# Antibody Fv replacements at the interface with a DUF2442 protein

Target, a DUF2442 domain-containing protein from Caldilineaceae: MLLHVTSVEVLDDFRLYVHFNNGEAGIADLMPELYGEVFEPLRNPDLFRKVYLTSRTIEWPNGADFAPEYLLSLVQNQEQVKA

Starting Fv, numbered sequentially along each chain: VH: QVQLVQSGAEVKKPGSSVKVSCKASGGTIDNGAIGWVRQAPGQGLEWVGSVNPLRGRTNYARKFQGRVTITADKSSNIAYMELTSLRFEDTAVYYCARGYTIYDESDPEPYSRSFYVWGQGTTVTVSS VL: QSALTQPPSASGSPGQSVTISCTGTYNDIGRYNYVSWYQQHAGKVPKLMIFEVSNRPSGVPDRFSGSKSGNTASLTVSGLQAEDEADYYCSSLDSDKRHFVFGGGTKLTVL

Predicted structure:
Amino acid sequence: MLLHVTSVEVLDDFRLYVHFNNGEAGIADLMPELYGEVFEPLRNPDLFRKVYLTSRTIEWPNGADFAPEYLLSLVQNQEQVKA
Amino acid sequence: QVQLVQSGAEVKKPGSSVKVSCKASGGTIDNGAIGWVRQAPGQGLEWVGSVNPLRGRTNYARKFQGRVTITADKSSNIAYMELTSLRFEDTAVYYCARGYTIYDESDPEPYSRSFYVWGQGTTVTVSS
Amino acid sequence: QSALTQPPSASGSPGQSVTISCTGTYNDIGRYNYVSWYQQHAGKVPKLMIFEVSNRPSGVPDRFSGSKSGNTASLTVSGLQAEDEADYYCSSLDSDKRHFVFGGGTKLTVL
Repeated sequence: MLLHVTSVEVLDDFRLYVHFNNGEAGIADLMPELYGEVFEPLRNPDLFRKVYLTSRTIEWPNGADFAPEYLLSLVQNQEQVKA
Repeated sequence: QVQLVQSGAEVKKPGSSVKVSCKASGGTIDNGAIGWVRQAPGQGLEWVGSVNPLRGRTNYARKFQGRVTITADKSSNIAYMELTSLRFEDTAVYYCARGYTIYDESDPEPYSRSFYVWGQGTTVTVSS
Repeated sequence: QSALTQPPSASGSPGQSVTISCTGTYNDIGRYNYVSWYQQHAGKVPKLMIFEVSNRPSGVPDRFSGSKSGNTASLTVSGLQAEDEADYYCSSLDSDKRHFVFGGGTKLTVL
């Protein structure tokens, strides 16, 4: 079964709560990721909050996206840091 | 950081209407759901209704269906709740609140499950 | 749409743990993980403490935790402190994804 994002909840402080088709879910803090050409514009909260769900992952109107596997790794690594 | 600032207190007679405003700053009104929650004196929180982001679909609690209208005006960045045919038991503080936006693969419209930012409240007093 | 059922009051001494229950139906609590918890100090606006049954927003201390079993959600406050004295409300989105419901509220007293 190919990994894909099944839902995204847009939180405050550039965080997302993400569910995956493998049953995993968690908070991804994207603030450290918002640098470089396509991601730095997402530091504008109005643009960040316009994230939407595609068939495989999340995407923003400016074309920025993340691979589902990368999002899952953020969720898993950030949970370990909190624990 | 979105903030919600509500209109001032209202004193109304039974049978009249009230329209409460909720202005967003630090974000746009339609980037998340706006819910309306009331609290009668000494009582708990009660959901009145909500307007969803983007297309503005509304949902109302059954007891308010037919006498509440909730809108969001993107151009002014203000949401409104209008309650008609006021009764004494409608005396309460009315809060607007912003929900986190959820996109779910099973639902074509975004919605919310929780309210993370609250306005300061608007006291509506219904008395004769 | 019935309100969720909470005990009207709860109490504990500083440093102890208190659990507040929130009971509903399969369609408002049991089926999905849509439960949230709000704290409201006297004269203040509500504050989101827990969302999606067990997740904490940024800035909420980890001594606040949430869980669910069947049609009952629970908020546990451990290491009880004086500032935890407040009213606590659960809420959920019904399985129709359109209608919210709140619990009746629990007044937590710190002895």

All structures and effects on binding are a model's predictions, and none was measured.

## CDR-H3 and the VL framework around target E9

VH Y100N with VL F51N was predicted to be highly unfavorable for binding. VH Y100, in CDR-H3, had rested against target E9, V10 and L11, and the framework residue VL F51 against target L11 and Y17. The mutant could not be placed reliably. Two small polar amides probably covered this surface poorly, although their effects were not separated.

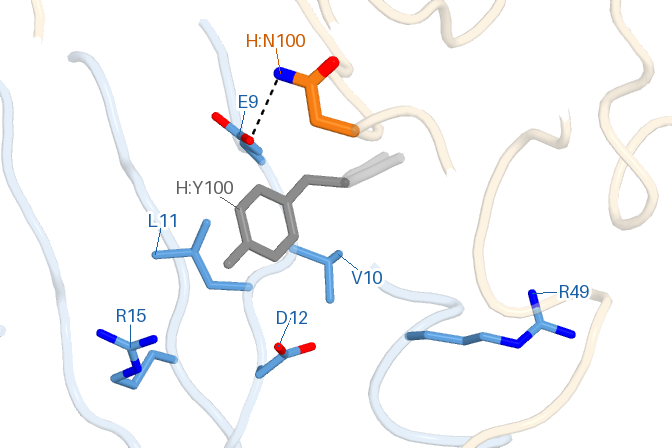
VH Y100N near target E9, V10, L11 and D12, with the old side chain gray, the new one orange and the target blue. Here and below, any dashes link polar atoms that lie close in one sampled model; a bond that most other predictions lack is treated as absent in the text.

For VH S114R, the predicted consequence was better binding. The CDR-H3 serine had only grazed target E9, whereas the longer, positively charged arginine formed a salt bridge with it. The pose shifted, bringing a salt bridge from VH D30 to target R49 and hydrogen bonds from VH N31 to the target V10 backbone and from VH Y100 to target D12. VH R98 also moved away from the like charge of target R49. This mutant became the running best.

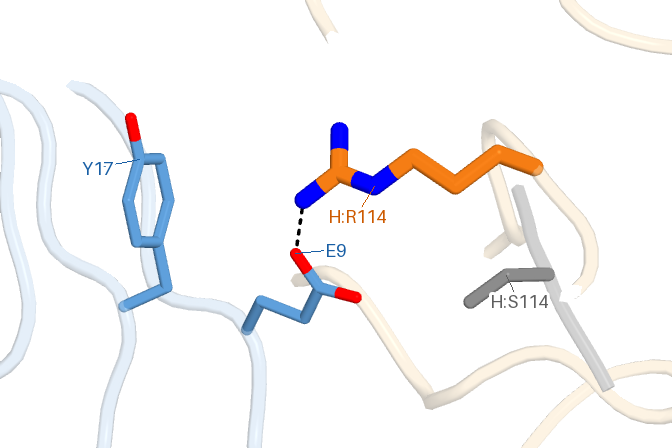
VH S114R with target E9 and Y17.

Model output for VH Y116G indicated severely impaired binding. In the shifted pose, this CDR-H3 tyrosine had left target R49 to lie against and hydrogen-bond to target E9. Glycine kept no stable contact, and the new VH D30 and N31 interactions disappeared, suggesting that the ring helped hold the pose.

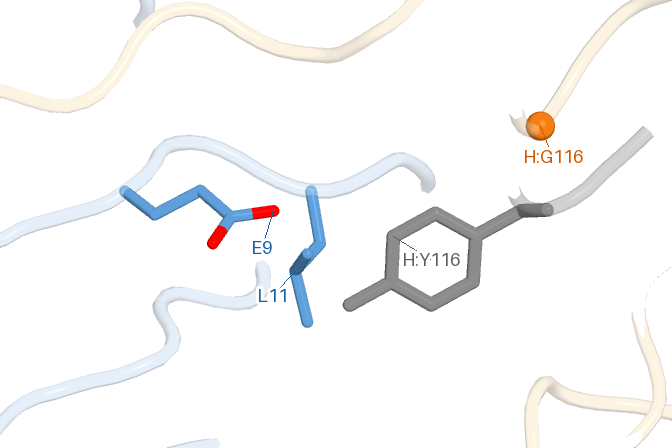
VH Y116G with target E9 and L11.

## The heavy-chain loops along target H4 to V10 and at R49

VH E105D was computed to be very unfavorable for binding. The CDR-H3 glutamate had hydrogen-bonded to target H4, lain against target T6 and paired with its backbone. With aspartate, the complex was poorly defined. Since the charge was unchanged, the missing methylene may have left the carboxylate short of the histidine.

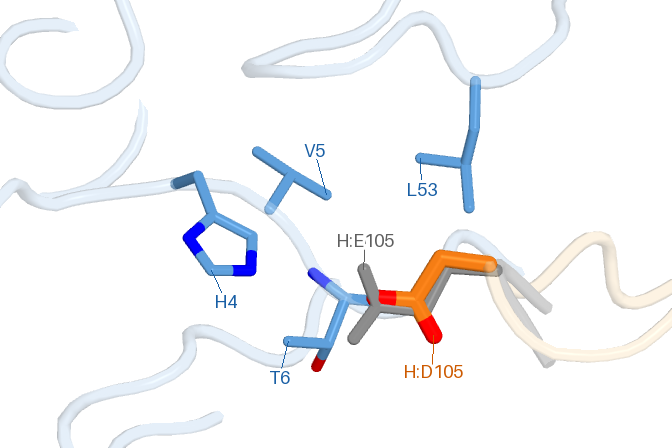
VH E105D with target H4, V5, T6 and L53.

When VH D104E was combined with VL N55T, predicted binding worsened. VH position 104 still touched target S7, and VL position 55, in CDR-L2, still hydrogen-bonded to target Y17. The contacts did not explain the decline.

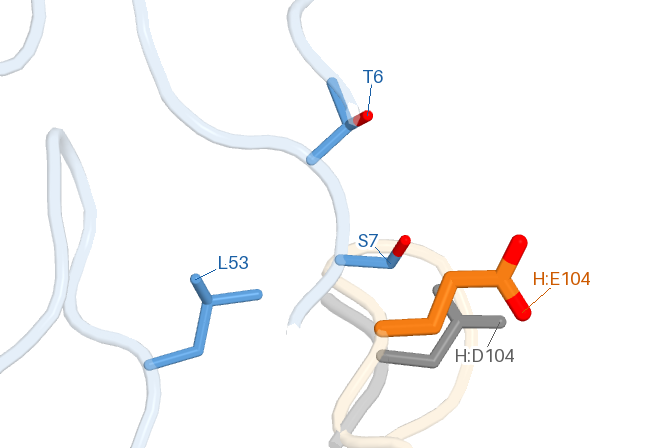
VH D104E with target T6, S7 and L53.

The model's result for VH D30N was much weaker binding. The CDR-H1 aspartate had formed a salt bridge with target R49, and the mutant had no dependable pose. Asparagine is similar in size but neutral, which pointed to the lost charge.

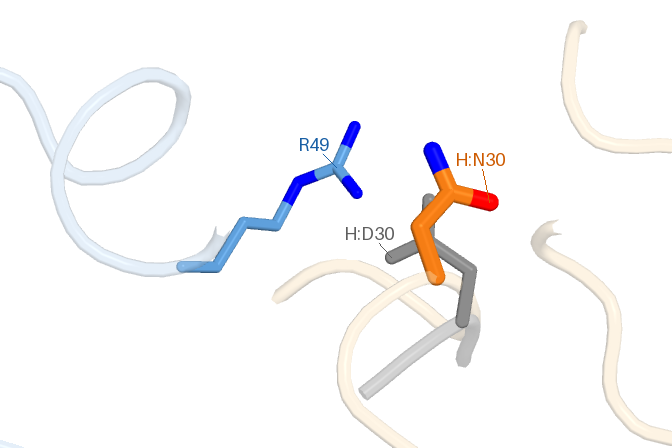
VH D30N with target R49.

VH N31M with VH Y103F was expected to be strongly unfavorable for binding. In CDR-H1, methionine stayed against target R49 but lost the asparagine's hydrogen bond to the target V10 backbone. In CDR-H3, phenylalanine kept the backbone pairing with target V8 but, lacking a hydroxyl, lost the bond to the target R49 backbone. Its ring exchanged target V10 and L53 for Y52, and the VH Y116 bond to target E9 also disappeared. Either replacement could have been responsible.

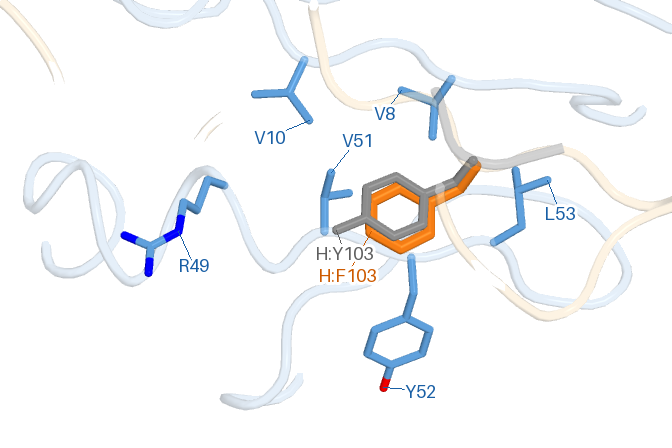
VH Y103F with target V8, V10, R49, V51, Y52 and L53.

With VH D30Y and VH I102H together, modelled binding fell sharply. The pair removed the charge facing target R49 and put a polar ring where the CDR-H3 isoleucine had leaned on target E9. No credible pose emerged. The result was consistent with VH D30N, so it revealed little about histidine itself.

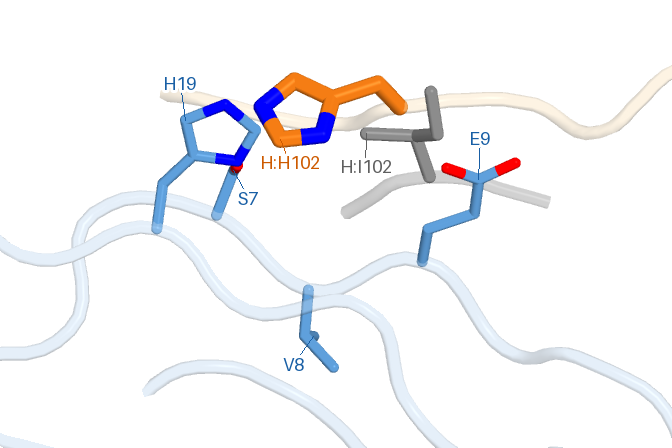
VH I102H laid onto the earlier design's pose, with target S7, V8, E9 and H19.

The prediction for VH Y103L with VH D104N was greatly impaired binding. The tyrosine had contacted target V8, V10, V51 and L53, and the aspartate target S7. The mutant's placement was uncertain. Losing the ring or the neighboring charge may have unsettled the CDR-H3 segment that ran along the target strand.

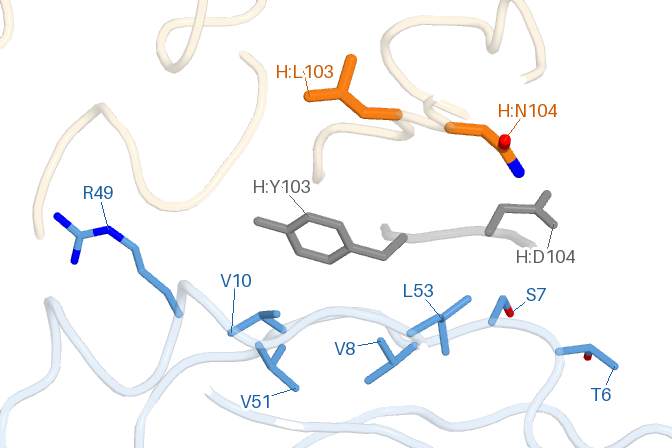
VH Y103L and D104N laid onto the earlier design's pose, with target T6, S7, V8, V10 and L53.

## The surface around target Y17 and the heavy-chain contacts

VL F51L was predicted to be favorable for binding. Leucine preserved the framework contact with target Y17, and the adjacent VL E52 now settled against that ring too. A smaller side chain that remained hydrophobic may have allowed a closer fit. The replacement joined VH S114R in the running best.

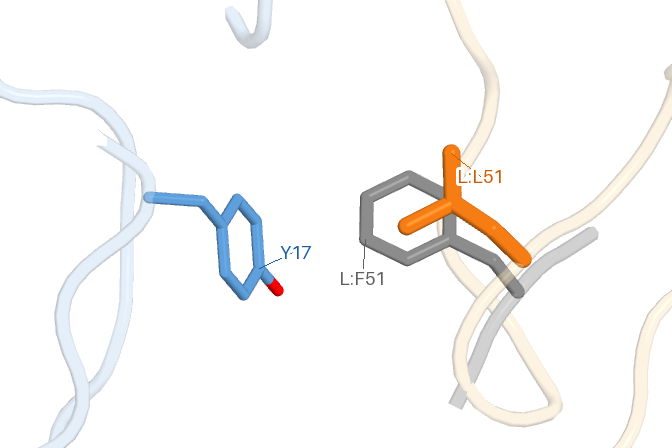
VL F51L with target Y17.

Under VH N31F, computed binding declined. Like methionine earlier, phenylalanine touched target R49 but could not hydrogen-bond to the target V10 backbone. A small polar side chain appeared to suit this site better than a bulky nonpolar one.

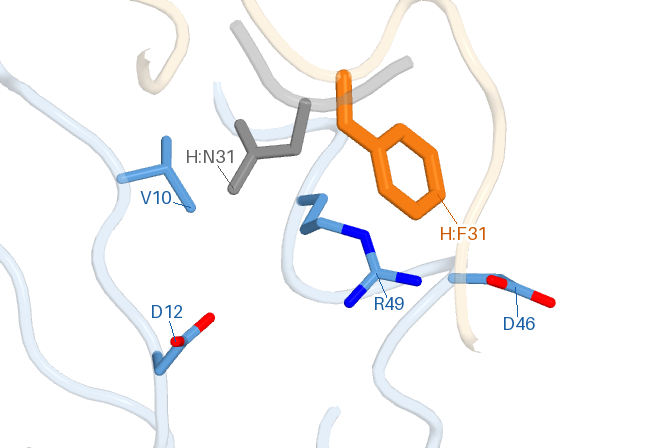
VH N31F with target V10, D12, D46 and R49.

Model output for VH I102L with VH R114V showed far poorer binding. Both original residues had contacted target E9, and the mutant lacked a trustworthy pose. Valine could not make the salt bridge, a plausible cause, but the altered branching at VH position 102 may also have contributed.

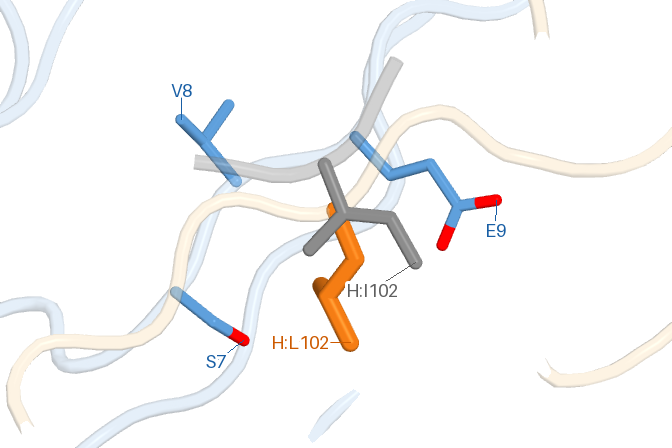
VH I102L with target S7, V8 and E9.

VH R98K with VL R56P was computed to be favorable for binding. At the base of CDR-H3, lysine gave up the arginine's marginal contact with target D12. In CDR-L2, proline brushed target K82, where arginine had made no lasting contact. VH N31 lost its bond to target V10, and VH Y103 its contact with target V51, so the contacts did not account for the gain. Proline may have stiffened the loop or removed a positive charge near the target lysine, but neither replacement was tested alone. Both entered the running best.

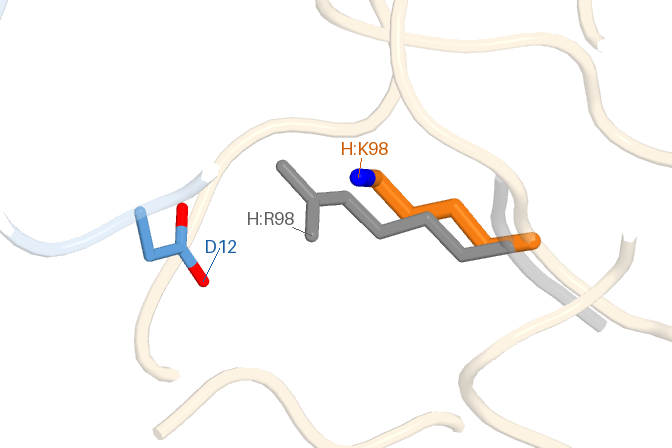
VH R98K with target D12.

After VH Y100W and VH E105L were introduced, predicted binding dropped steeply. The tyrosine had lain along target E9 to D12 and hydrogen-bonded to D12, while the glutamate had engaged target H4 and T6. The model could not confidently position the mutant. Tryptophan added bulk without the hydroxyl and leucine could not bond to the histidine, so either might have disrupted the fit.

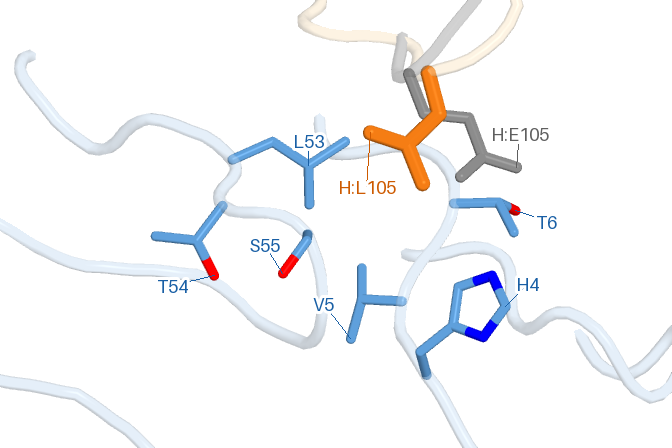
VH E105L with target H4, V5, T6 and L53.

## The light-chain loops and the CDR-H3 tyrosines

The model returned impaired binding for VL S95D. Neither serine nor aspartate at this CDR-L3 position made a persistent contact with the target, leaving the effect unexplained.

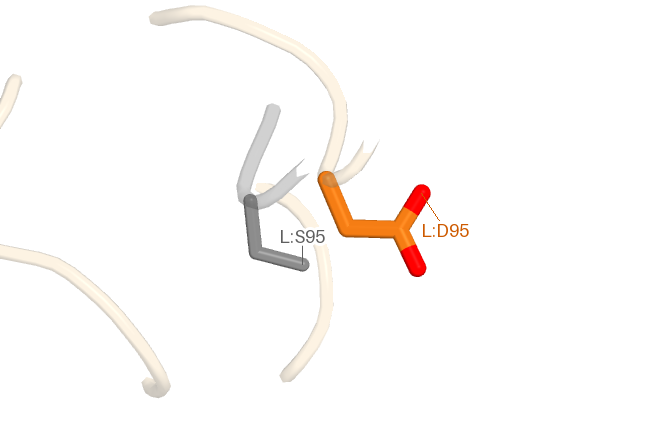
VL S95D, with no target residue close enough to be drawn.

VL S58F was expected to be unfavorable for binding. The CDR-L2 serine had formed a backbone-to-backbone hydrogen bond with target A83, the last residue of the sequence. Phenylalanine instead lay against target K82, and its bulk may have pushed the backbones out of alignment.

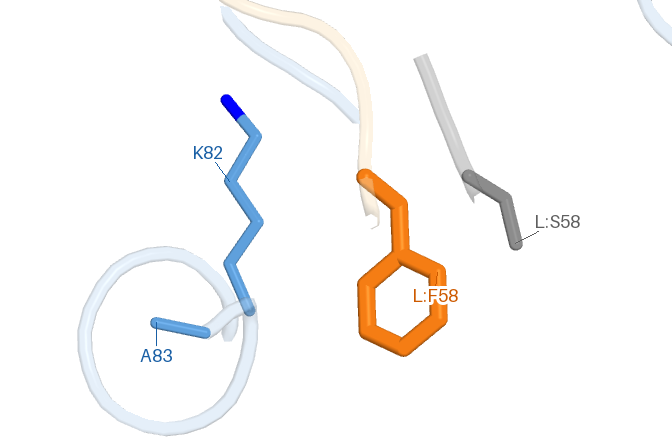
VL S58F with target K82 and A83.

For VH Y103L with VH Y116R, modelled binding was much worse. The pair removed one ring from target V8 and V10 and another from target E9, and no reliable complex was obtained. Arginine could in principle pair with that glutamate, but VH R114 already did so. Both mutants containing VH Y103L fared badly, although neither isolated it.

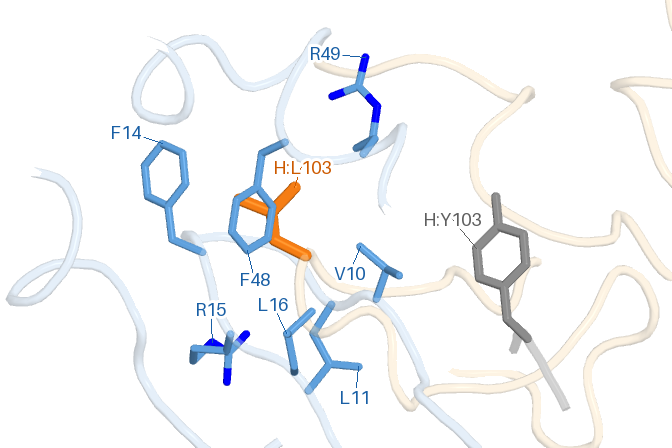
VH Y103L laid onto the earlier design's pose, with target V10, L11, F48 and R49.

Model output for VL P56A indicated weaker binding. Proline had lightly touched target K82, and alanine made similarly faint contact with target K82 and A83. Since both are uncharged, proline's advantage over alanine probably lay in its constraint on the CDR-L2 backbone.

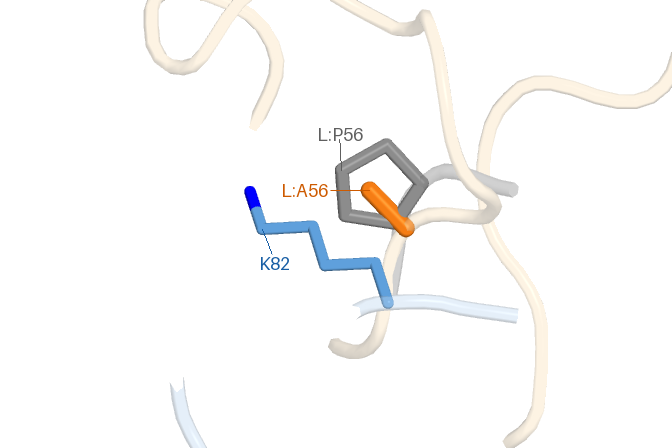
VL P56A with target K82.

## The complete interface

The best design overall carried VH R98K, VH S114R, VL F51L and VL R56P. It had a confidently modelled interface and was predicted to bind far better than the starting Fv.

Final Fv: VH: QVQLVQSGAEVKKPGSSVKVSCKASGGTIDNGAIGWVRQAPGQGLEWVGSVNPLRGRTNYARKFQGRVTITADKSSNIAYMELTSLRFEDTAVYYCAKGYTIYDESDPEPYSRRFYVWGQGTTVTVSS VL: QSALTQPPSASGSPGQSVTISCTGTYNDIGRYNYVSWYQQHAGKVPKLMILEVSNPPSGVPDRFSGSKSGNTASLTVSGLQAEDEADYYCSSLDSDKRHFVFGGGTKLTVL

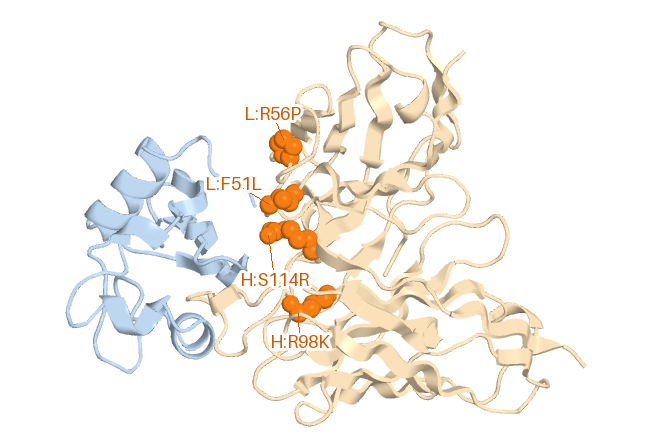
The final complex, with the target pale blue, the binder pale orange and side chains that differ from the start as orange spheres.

The predictions favored a CDR-H3 that paired its backbone with target T6, V8 and V10 through VH E105, Y103 and T101. Target E9 was best served by a long positive side chain at VH 114 and a tyrosine at VH 116, with VH I102 alongside. Target H4 favored glutamate over aspartate at VH 105. Tyrosines at VH 100 and 103 covered target V8 to D12, although they were only replaced in double mutants. Near target R49, the model preferred asparagine at VH 31 and aspartate at VH 30, though the latter's salt bridge was not among the final contacts.

On the light chain, the predictions favored leucine at VL 51 against target Y17, with VL E52 also touching that ring and bonding to target H19. Near target K82 and A83, they favored proline at VL 56 and a small serine at VL 58. They argued against bulky nonpolar residues at VH 31 and VL 58, aspartate at VL 95, and removing the charges or rings that met the target strand. Even conservative replacements, such as shortening VH E105 or neutralizing VH D30, carried large predicted costs.